# Binder substitutions against a COQ10 START domain protein

The target is the coenzyme Q-binding protein COQ10 START domain-containing protein from Enterobacterales.

Target sequence: MSKKAQPTGAHKAHEVMLRRWITVGQPADRLYALWRDPATLPQVMRHFAEISVINDTEAEWHVEGPLKKSYRWRSRITDQQPGVVIAWESLEGADVPNEGMLQFRPAPGEWGTELTLTLRFNPPGGALGKKVTAFLDLFPKEQLSKALHRFKSLAETGEIPGLDGQPAGRHDSRKDEEA

Starting minibinder: MKIDYKELYKKAKTDEEYDALIKEIAEDIVFYDAEDLDFEAMAEVLKLISADSNKNVDRLYDHTNKYFDELDDEELEEIRKKLAKVFKILKKLQ

Here is the predicted structure of the unmutated complex.
């Protein structure tokens, strides 16, 4: 929907959808189980979020944004079909209301499993909408891509590496390897 | 003006330049119709950039991701079909 209905001085929030996909060289059932392991998301997302698993279907997210602004919400799984889909939504009172879905499909050309992560935000008008928009400016695109790559590495190698191509990463260092 | 991926590969020297070439391939997959694309040239150049075909598949997916926020489901399925053509050829080159 490309139609704009508002003047430039008043900008109404519109649904924002972020979608990322990645291939992982593991079967969908294994990737589903790994994603659902309560230790996985806190490790995979640690570069931008603190995630506290509350129970089998709920977690609390804490994301620190620019200027040390803090964003918190609880999420609840709303659909789970092993090896097919995991869907969730934020609970009432979220700083950034959102919903998400992770889908598992055979990758094109038999390159493993294609994971498609979809996040949806419906910023309301006013201050909450501006808060959601500010959150979206800096984090979901790059940080989600990094999280998916960390998940892929965990699934394929058993490790979450540091930054690829940097001389000294935070987690993965050449100094532990003797020539 | 068609992009000659092999000529661009010959000029590239660094990993950053190879990644930029993969980005060009991804953008062509996103924005051009399948009949305008040379999937064999794409796959051949991807193989030349790295012997690890999983790394090549990964980078290509990453660069297509940058455009997904602007596309609807039908457009994404068309991209999947184009990627399938490249990836089938790439698998045969392994």
């Amino acid at each position: 929907m490309s139609k704009k209905a508002q003047p430039t001085g008043a900008h109404k929030a519109h649904e924002v959808m972020l979608r990322r996909w990645i291939t992982v060289g593991q079967p969908a059932d294994r990737l589903y189980a790994l994603w659902r392991d309560p230790a996985t998301l806190p490790q995979v997302m640690r570069h931008f979020a603190e995630i506290s698993v509350i129970n089998d279907t709920e977690a609390e997210w804490h994301v620190e944004g620019p200027l040390k602004k803090s964003y918190r919400w609880r999420s609840r799984i709303t659909d789970q079909q092993p090896g097919v889909v995991i869907a969730w939504e934020s609970l009432e009172g979220a700083d950034v209301p959102n919903e998400g879905m992770l889908q598992f499909r055979p990758a094109p050309g038999e390159w493993g499993t294609e994971l498609t992560l979809t996040l949806r935000f419906n910023p309301p008008g006013g201050a909450l909408g501006k808060k959601v928009t500010a959150f979206l400016d800096l984090f979901p695109k790059e940080q989600l891509s990094k999280a998916l790559h960390r998940f892929k590495s965990l699934a394929e190698t058993g490790e979450i590496p540091g930054l690829d191509g940097q001389p000294a990463g935070r987690h993965d260092s050449r100094k532990d390897e003797e020539a | 003006m068609k992009i000659d991926y092999k000529e661009l590969y010959k000029k590239a020297k660094t990993d950053e330049e190879y990644d930029a070439l993969i980005k060009e391939i991804a953008e062509d997959i996103v924005f051009y119709d399948a009949e305008d694309l040379d999937f064999e040239a794409m796959a051949e150049v991807l193989k030349l950039i790295s012997a690890d075909s999983n790394k090549n598949v990964d980078r290509l997916y990453d660069h297509t991701n940058k455009y997904f926020d602007e596309l609807d489901d039908e457009e994404l399925e068309e991209i999947r079909k184009k990627l399938a053509k490249v990836f089938k050829i790439l698998k045969k080159l392994q």

All structures and outcomes here come from computational prediction, not measurement.

## The surfaces around target W21 and W111

Trial 1. What happens to the starting binder with R to H at position 80 and F to L at position 87?

Prediction: The modelled interface improves greatly, making this the incumbent. Binder R80 forms a salt bridge with target E114 but lies near the positive target R105, whereas H80 hydrogen-bonds to both. L87 keeps the phenylalanine's contacts with target P108 and W111, and binder K91 now reaches target G109 and E110. Neither substitution can be credited alone.

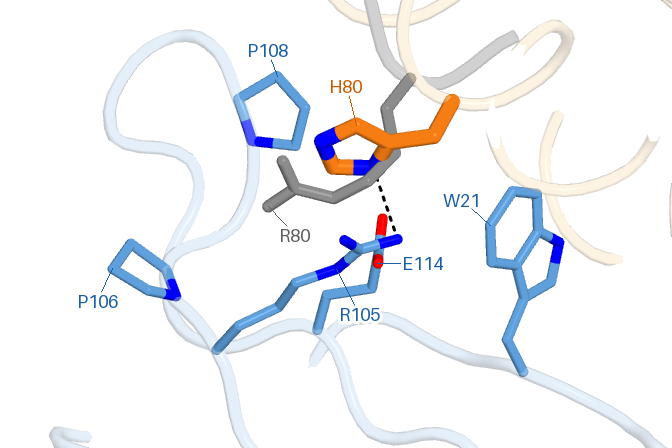
R to H at position 80, with the old side chain gray, the new one orange, and target W21, R105, P106, P108 and E114 blue. Dashes in these pictures mark polar contacts in a single prediction; a bond that most other predictions lack is treated as absent in the text.

Trial 2. How does the incumbent respond to V to L at position 57 and F to Y at position 68?

Prediction: The variant is predicted to bind worse and is dropped. Position 57 still touches target W111, and position 68 target R19 and W21. Among other shifts, binder T64 loses its hydrogen bond to target W21, so the larger side chains may disturb their helix's fit.

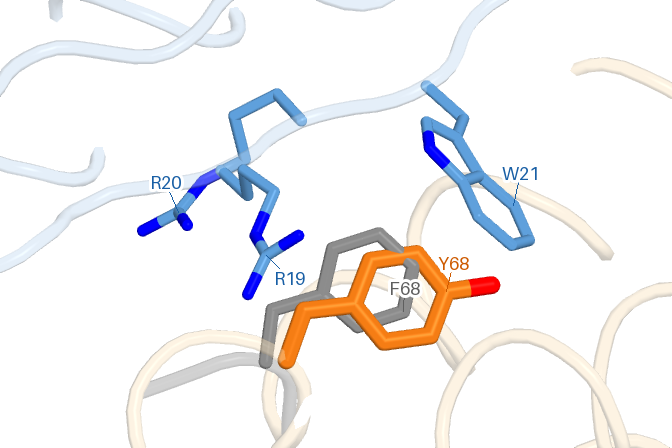
F to Y at position 68, beside target R19, R20 and W21.

Trial 3. What follows from N to I at position 65 and D to I at position 72?

Prediction: The calculation strongly disfavors the pair, and the incumbent stays. Binder N65 hydrogen-bonds to the backbone of target W21, which an isoleucine side chain cannot do, while D72 only grazes target R19. The variant cannot be placed reliably, leaving its contacts unknown.

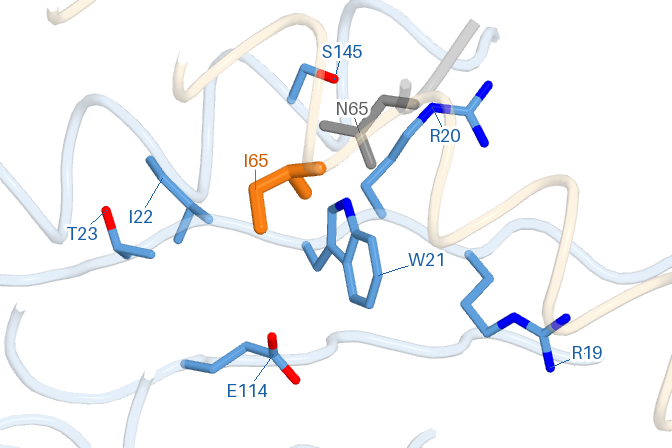
N to I at position 65, overlaid on the earlier design's pose, with target R19, R20, W21, I22, T23, E114 and S145.

Trial 4. What about Y to Q at position 61 and K to Q at position 88?

Prediction: These are predicted to impair binding and are not kept. Q61 hydrogen-bonds to target T23 but gives up the tyrosine's bond to target E114, a plausible cost. Position 88 stays peripheral, while binder K91 loses touch with target G109 and E110.

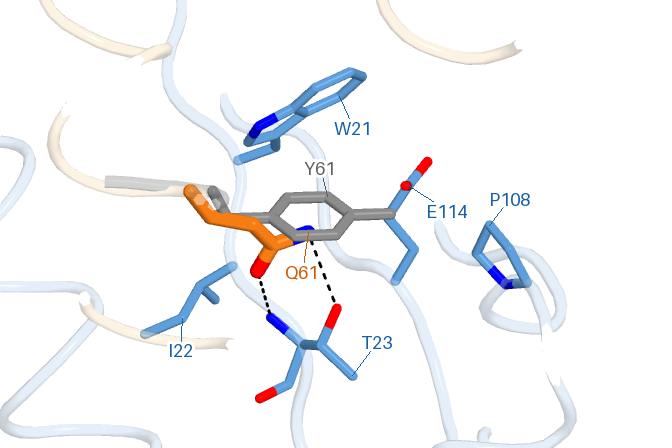
Y to Q at position 61, with target W21, I22, T23, P108 and E114.

Trial 5. How do S to I at position 53 and N to I at position 65 fare?

Prediction: The modelled interface deteriorates, so the incumbent stands. Position 53 still meets target W111, though binder Q94 no longer does. I65 rests against target R20 and W21 without the backbone hydrogen bond, suggesting that nonpolar contact is a poor replacement for it.

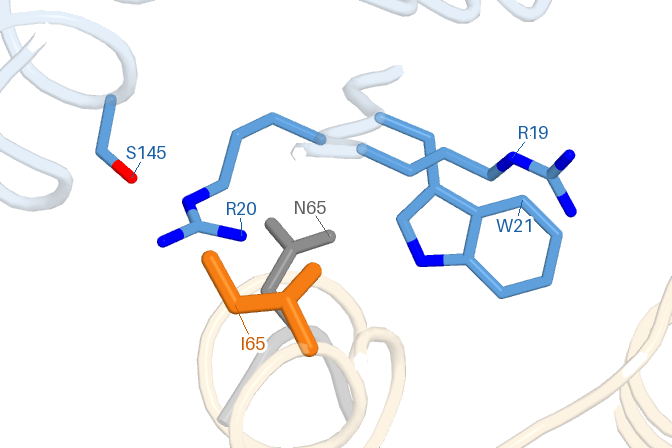
N to I at position 65, near target R19, R20, W21 and S145.

## Binder helix 5 and the target loop around P108

Trial 6. What is the effect of K to W at position 2 and A to V at position 84?

Prediction: The pair is predicted to diminish binding and is set aside. Position 2 has no lasting target contact in either form. Both A84 and V84 touch target P108. Branched valine may fit less comfortably, but the contacts show no clear cause.

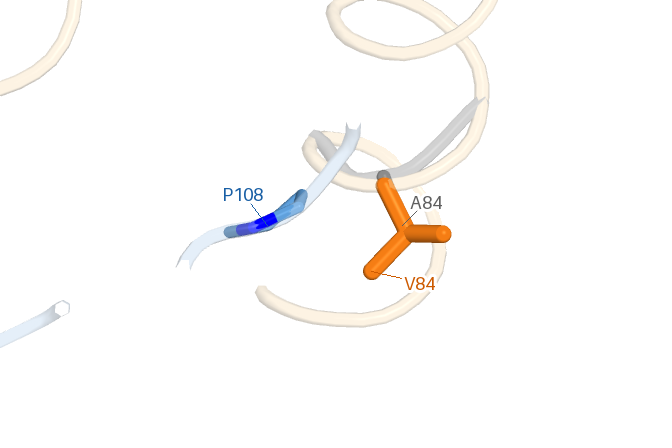
A to V at position 84 beside target P108, with the old binder overlaid on the new pose.

Trial 7. What comes of D to L at position 28 and L to Q at position 83?

Prediction: The modelled interface deteriorates sharply, and neither is kept. Position 28 has no steady target partner. Q83 still touches target W21 and adds a hydrogen bond to target E114, but the binder shifts, separating its S53 and N54 from target W111. A hydrophobic side chain probably suits the ring of target W21 better.

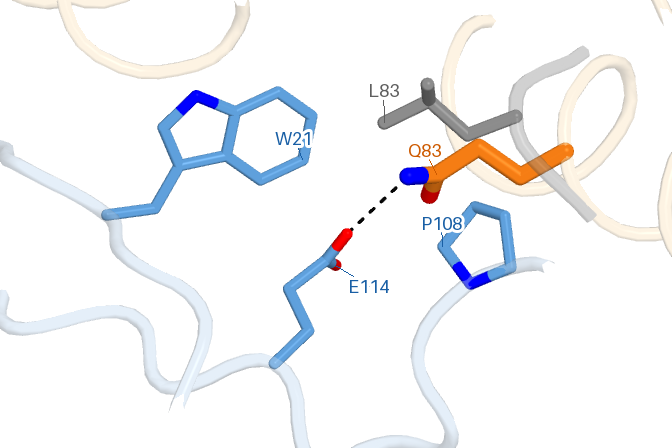
L to Q at position 83 near target W21, P108 and E114, with the old binder overlaid on the new pose.

Trial 8. How do L to M at position 87 and K to M at position 91 compare with the incumbent?

Prediction: Computed binding is about the same, and the incumbent remains. M87 preserves the leucine's contacts with target P108 and W111. M91 retains target W111 but loses target G109 and E110, without evident net cost.

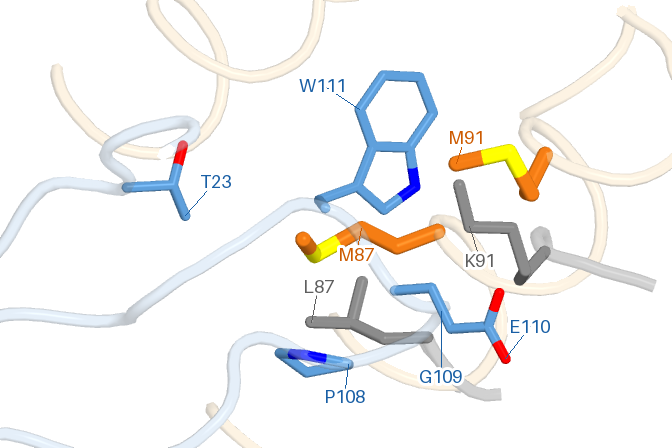
L to M at position 87 and K to M at position 91, with target T23, P108, G109, E110 and W111.

Trial 9. What about D to S at position 28 and E to Q at position 77?

Prediction: The calculation is essentially indifferent, so neither carries forward. Position 28 remains outside the interface. Neutral Q77 forfeits the salt bridge to target R105, which therefore seems dispensable.

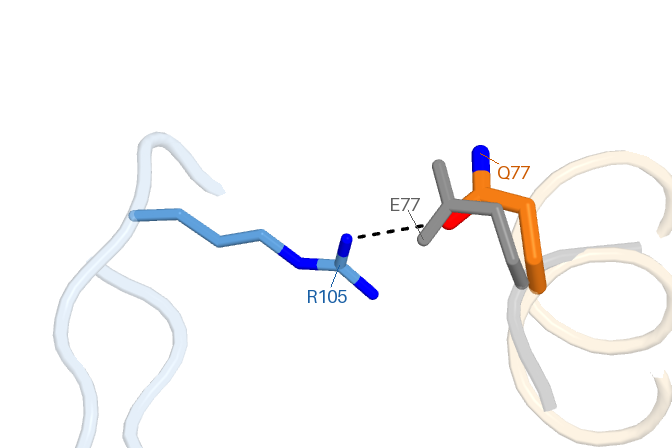
E to Q at position 77, beside target R105.

Trial 10. What results from D to T at position 72 and K to R at position 91?

Prediction: Together they are predicted to boost binding, and both enter the incumbent. Position 72 still only brushes target R19. Where lysine hydrogen-bonds to the backbone of target E110, R91 bonds to that of target G109 as well. Its broad guanidinium group may suit this loop, although its effect is not isolated.

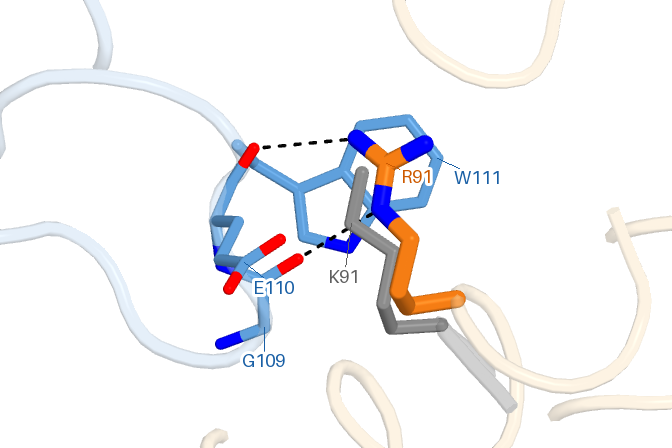
K to R at position 91, with target G109, E110 and W111.

Trial 11. How does the binder fare with L to K at position 76 and L to F at position 87?

Prediction: It is predicted to bind worse, and the incumbent holds. K76 retains contact with target R19 and W21 but brings positive charge near target R105. F87 lacks the leucine's backbone hydrogen bond to target W111 here, though it has one in the starting design. Either substitution could be responsible.

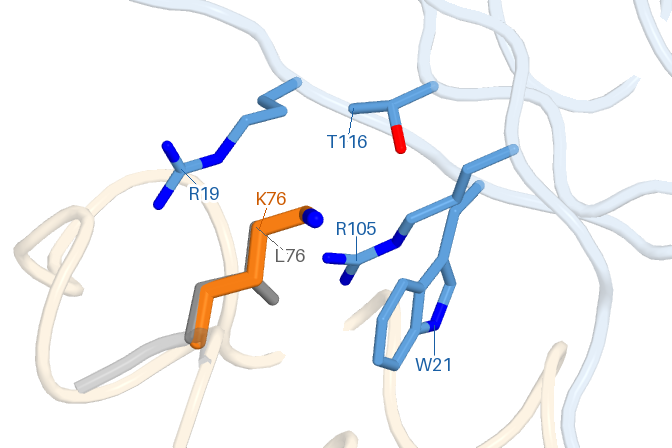
L to K at position 76 near target R19, W21, R105 and T116, with the old binder overlaid on the new pose.

## The target strands bearing R19, W21 and E114

Trial 12. What happens with Y to K at position 61 and H to Y at position 80?

Prediction: The pair is predicted to impair binding severely and is dropped. K61 forms a salt bridge with target E114 but loses the ring's packing against target I22 and T23. Y80 trades hydrogen bonds with target R105 and E114 for one to the backbone of target P106. The new bonds apparently fail to compensate.

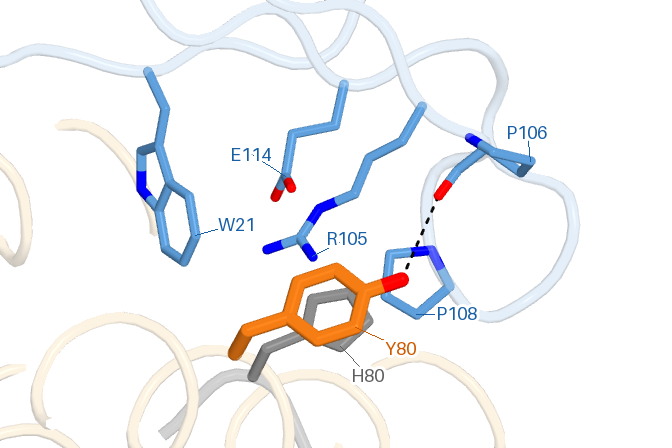
H to Y at position 80, among target W21, R105, P106, P108 and E114.

Trial 13. What follows from I to V at position 79 and H to R at position 80?

Prediction: Expected binding hardly changes, leaving the incumbent in place. The smaller V79 still touches target W21. R80 regains its salt bridge to target E114, perhaps offset by repulsion from target R105, and the binder shifts position.

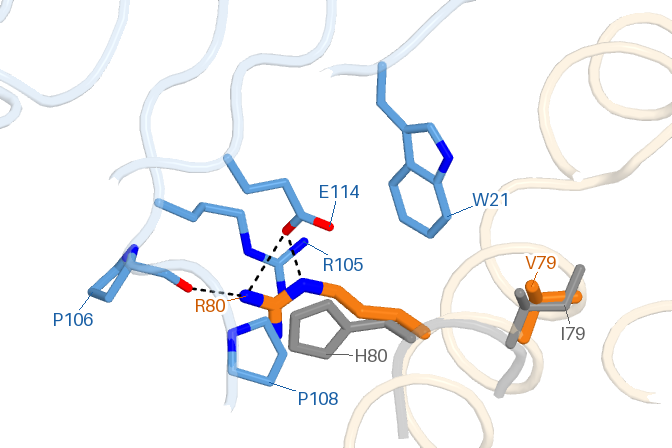
H to R at position 80 and I to V at position 79, with target W21, R105, P106, P108 and E114.

Trial 14. And F to L at position 68 with H to R at position 80?

Prediction: This pair is favored by the calculation and joins the incumbent. L68 adds target R20 to the phenylalanine's contacts with target R19 and W21. R80 again exchanges histidine's hydrogen bonds for the target E114 salt bridge and a bond to the target P106 backbone. The contrast with trial 13 suggests that the accompanying substitution matters.

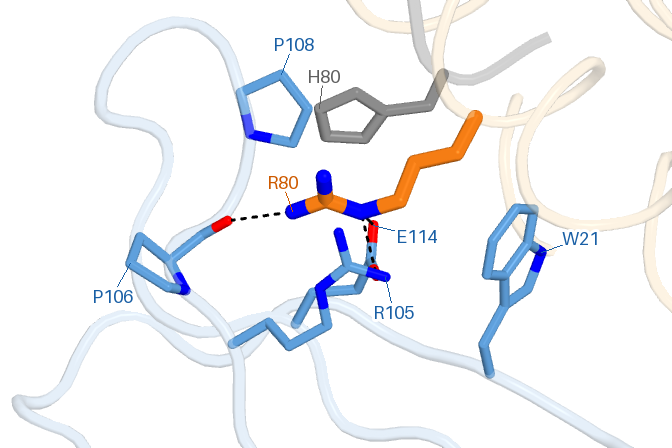
H to R at position 80, among target W21, R105, P106, P108 and E114.

Trial 15. What is the effect of Y to H at position 61 and R to A at position 91?

Prediction: The modelled interface deteriorates, and neither is retained. H61 hydrogen-bonds to target T23 instead of E114. A91 still touches target G109 and W111 but loses the arginine's hydrogen bonds to the loop backbone. Both losses may contribute.

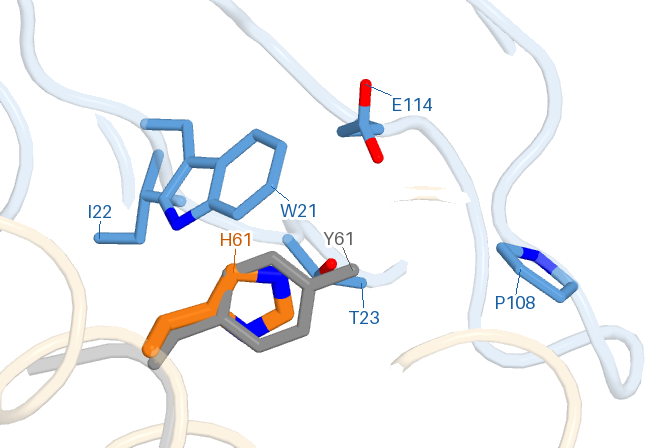
Y to H at position 61, with target W21, I22, T23, P108 and E114.

Trial 16. How do L to Q at position 68 and L to H at position 76 fare?

Prediction: Modelled binding stays roughly level, and the incumbent is unchanged. Q68 loses contact with target R20 and W21 but hydrogen-bonds to target R19, possibly an even trade. H76 keeps the leucine's contacts with target R19 and W21.

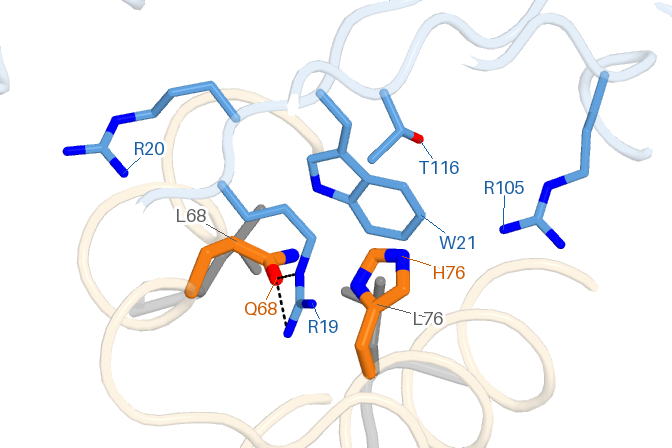
L to Q at position 68 and L to H at position 76, with target R19, R20, W21, R105 and T116.

## The whole interface

The best design comes from trial 14 and is predicted to bind far better than the start, with a confidently modelled interface. It carries F to L at position 68, D to T at position 72, F to L at position 87 and K to R at position 91. Position 80 is arginine again.

Final binder: MKIDYKELYKKAKTDEEYDALIKEIAEDIVFYDAEDLDFEAMAEVLKLISADSNKNVDRLYDHTNKYLDELTDEELEEIRKKLAKVLKILRKLQ

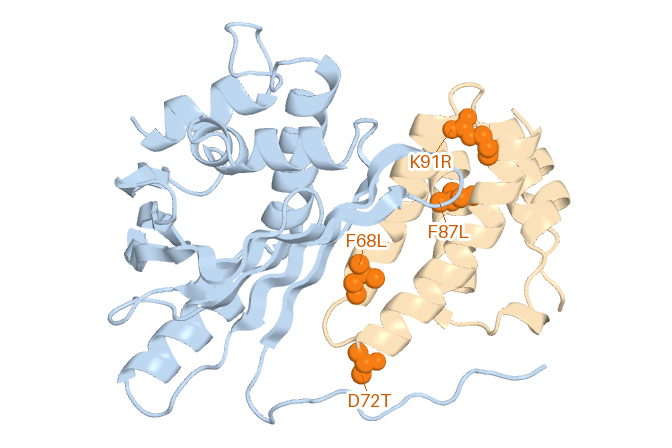
The final complex, with the target pale blue, the binder pale orange and side chains that differ from the start as orange spheres.

The predictions favor a binder that covers target W21 and W111 with largely hydrophobic side chains, including leucines at positions 68, 76, 83 and 87, and keeps a small alanine at 84 against target P108. They also favor specific polar partners: tyrosine at 61 for target E114, asparagine at 65 for the target W21 backbone, arginine or histidine at 80 for target E114, and arginine at 91 for the target G109 and E110 backbone.

Because substitutions come in pairs, individual preferences are inferences. With that caution, the predictions favor avoiding replacement of binder Y61, isoleucine at 65, lysine at 76, glutamine at 83, and added bulk at 57, 68 or 84.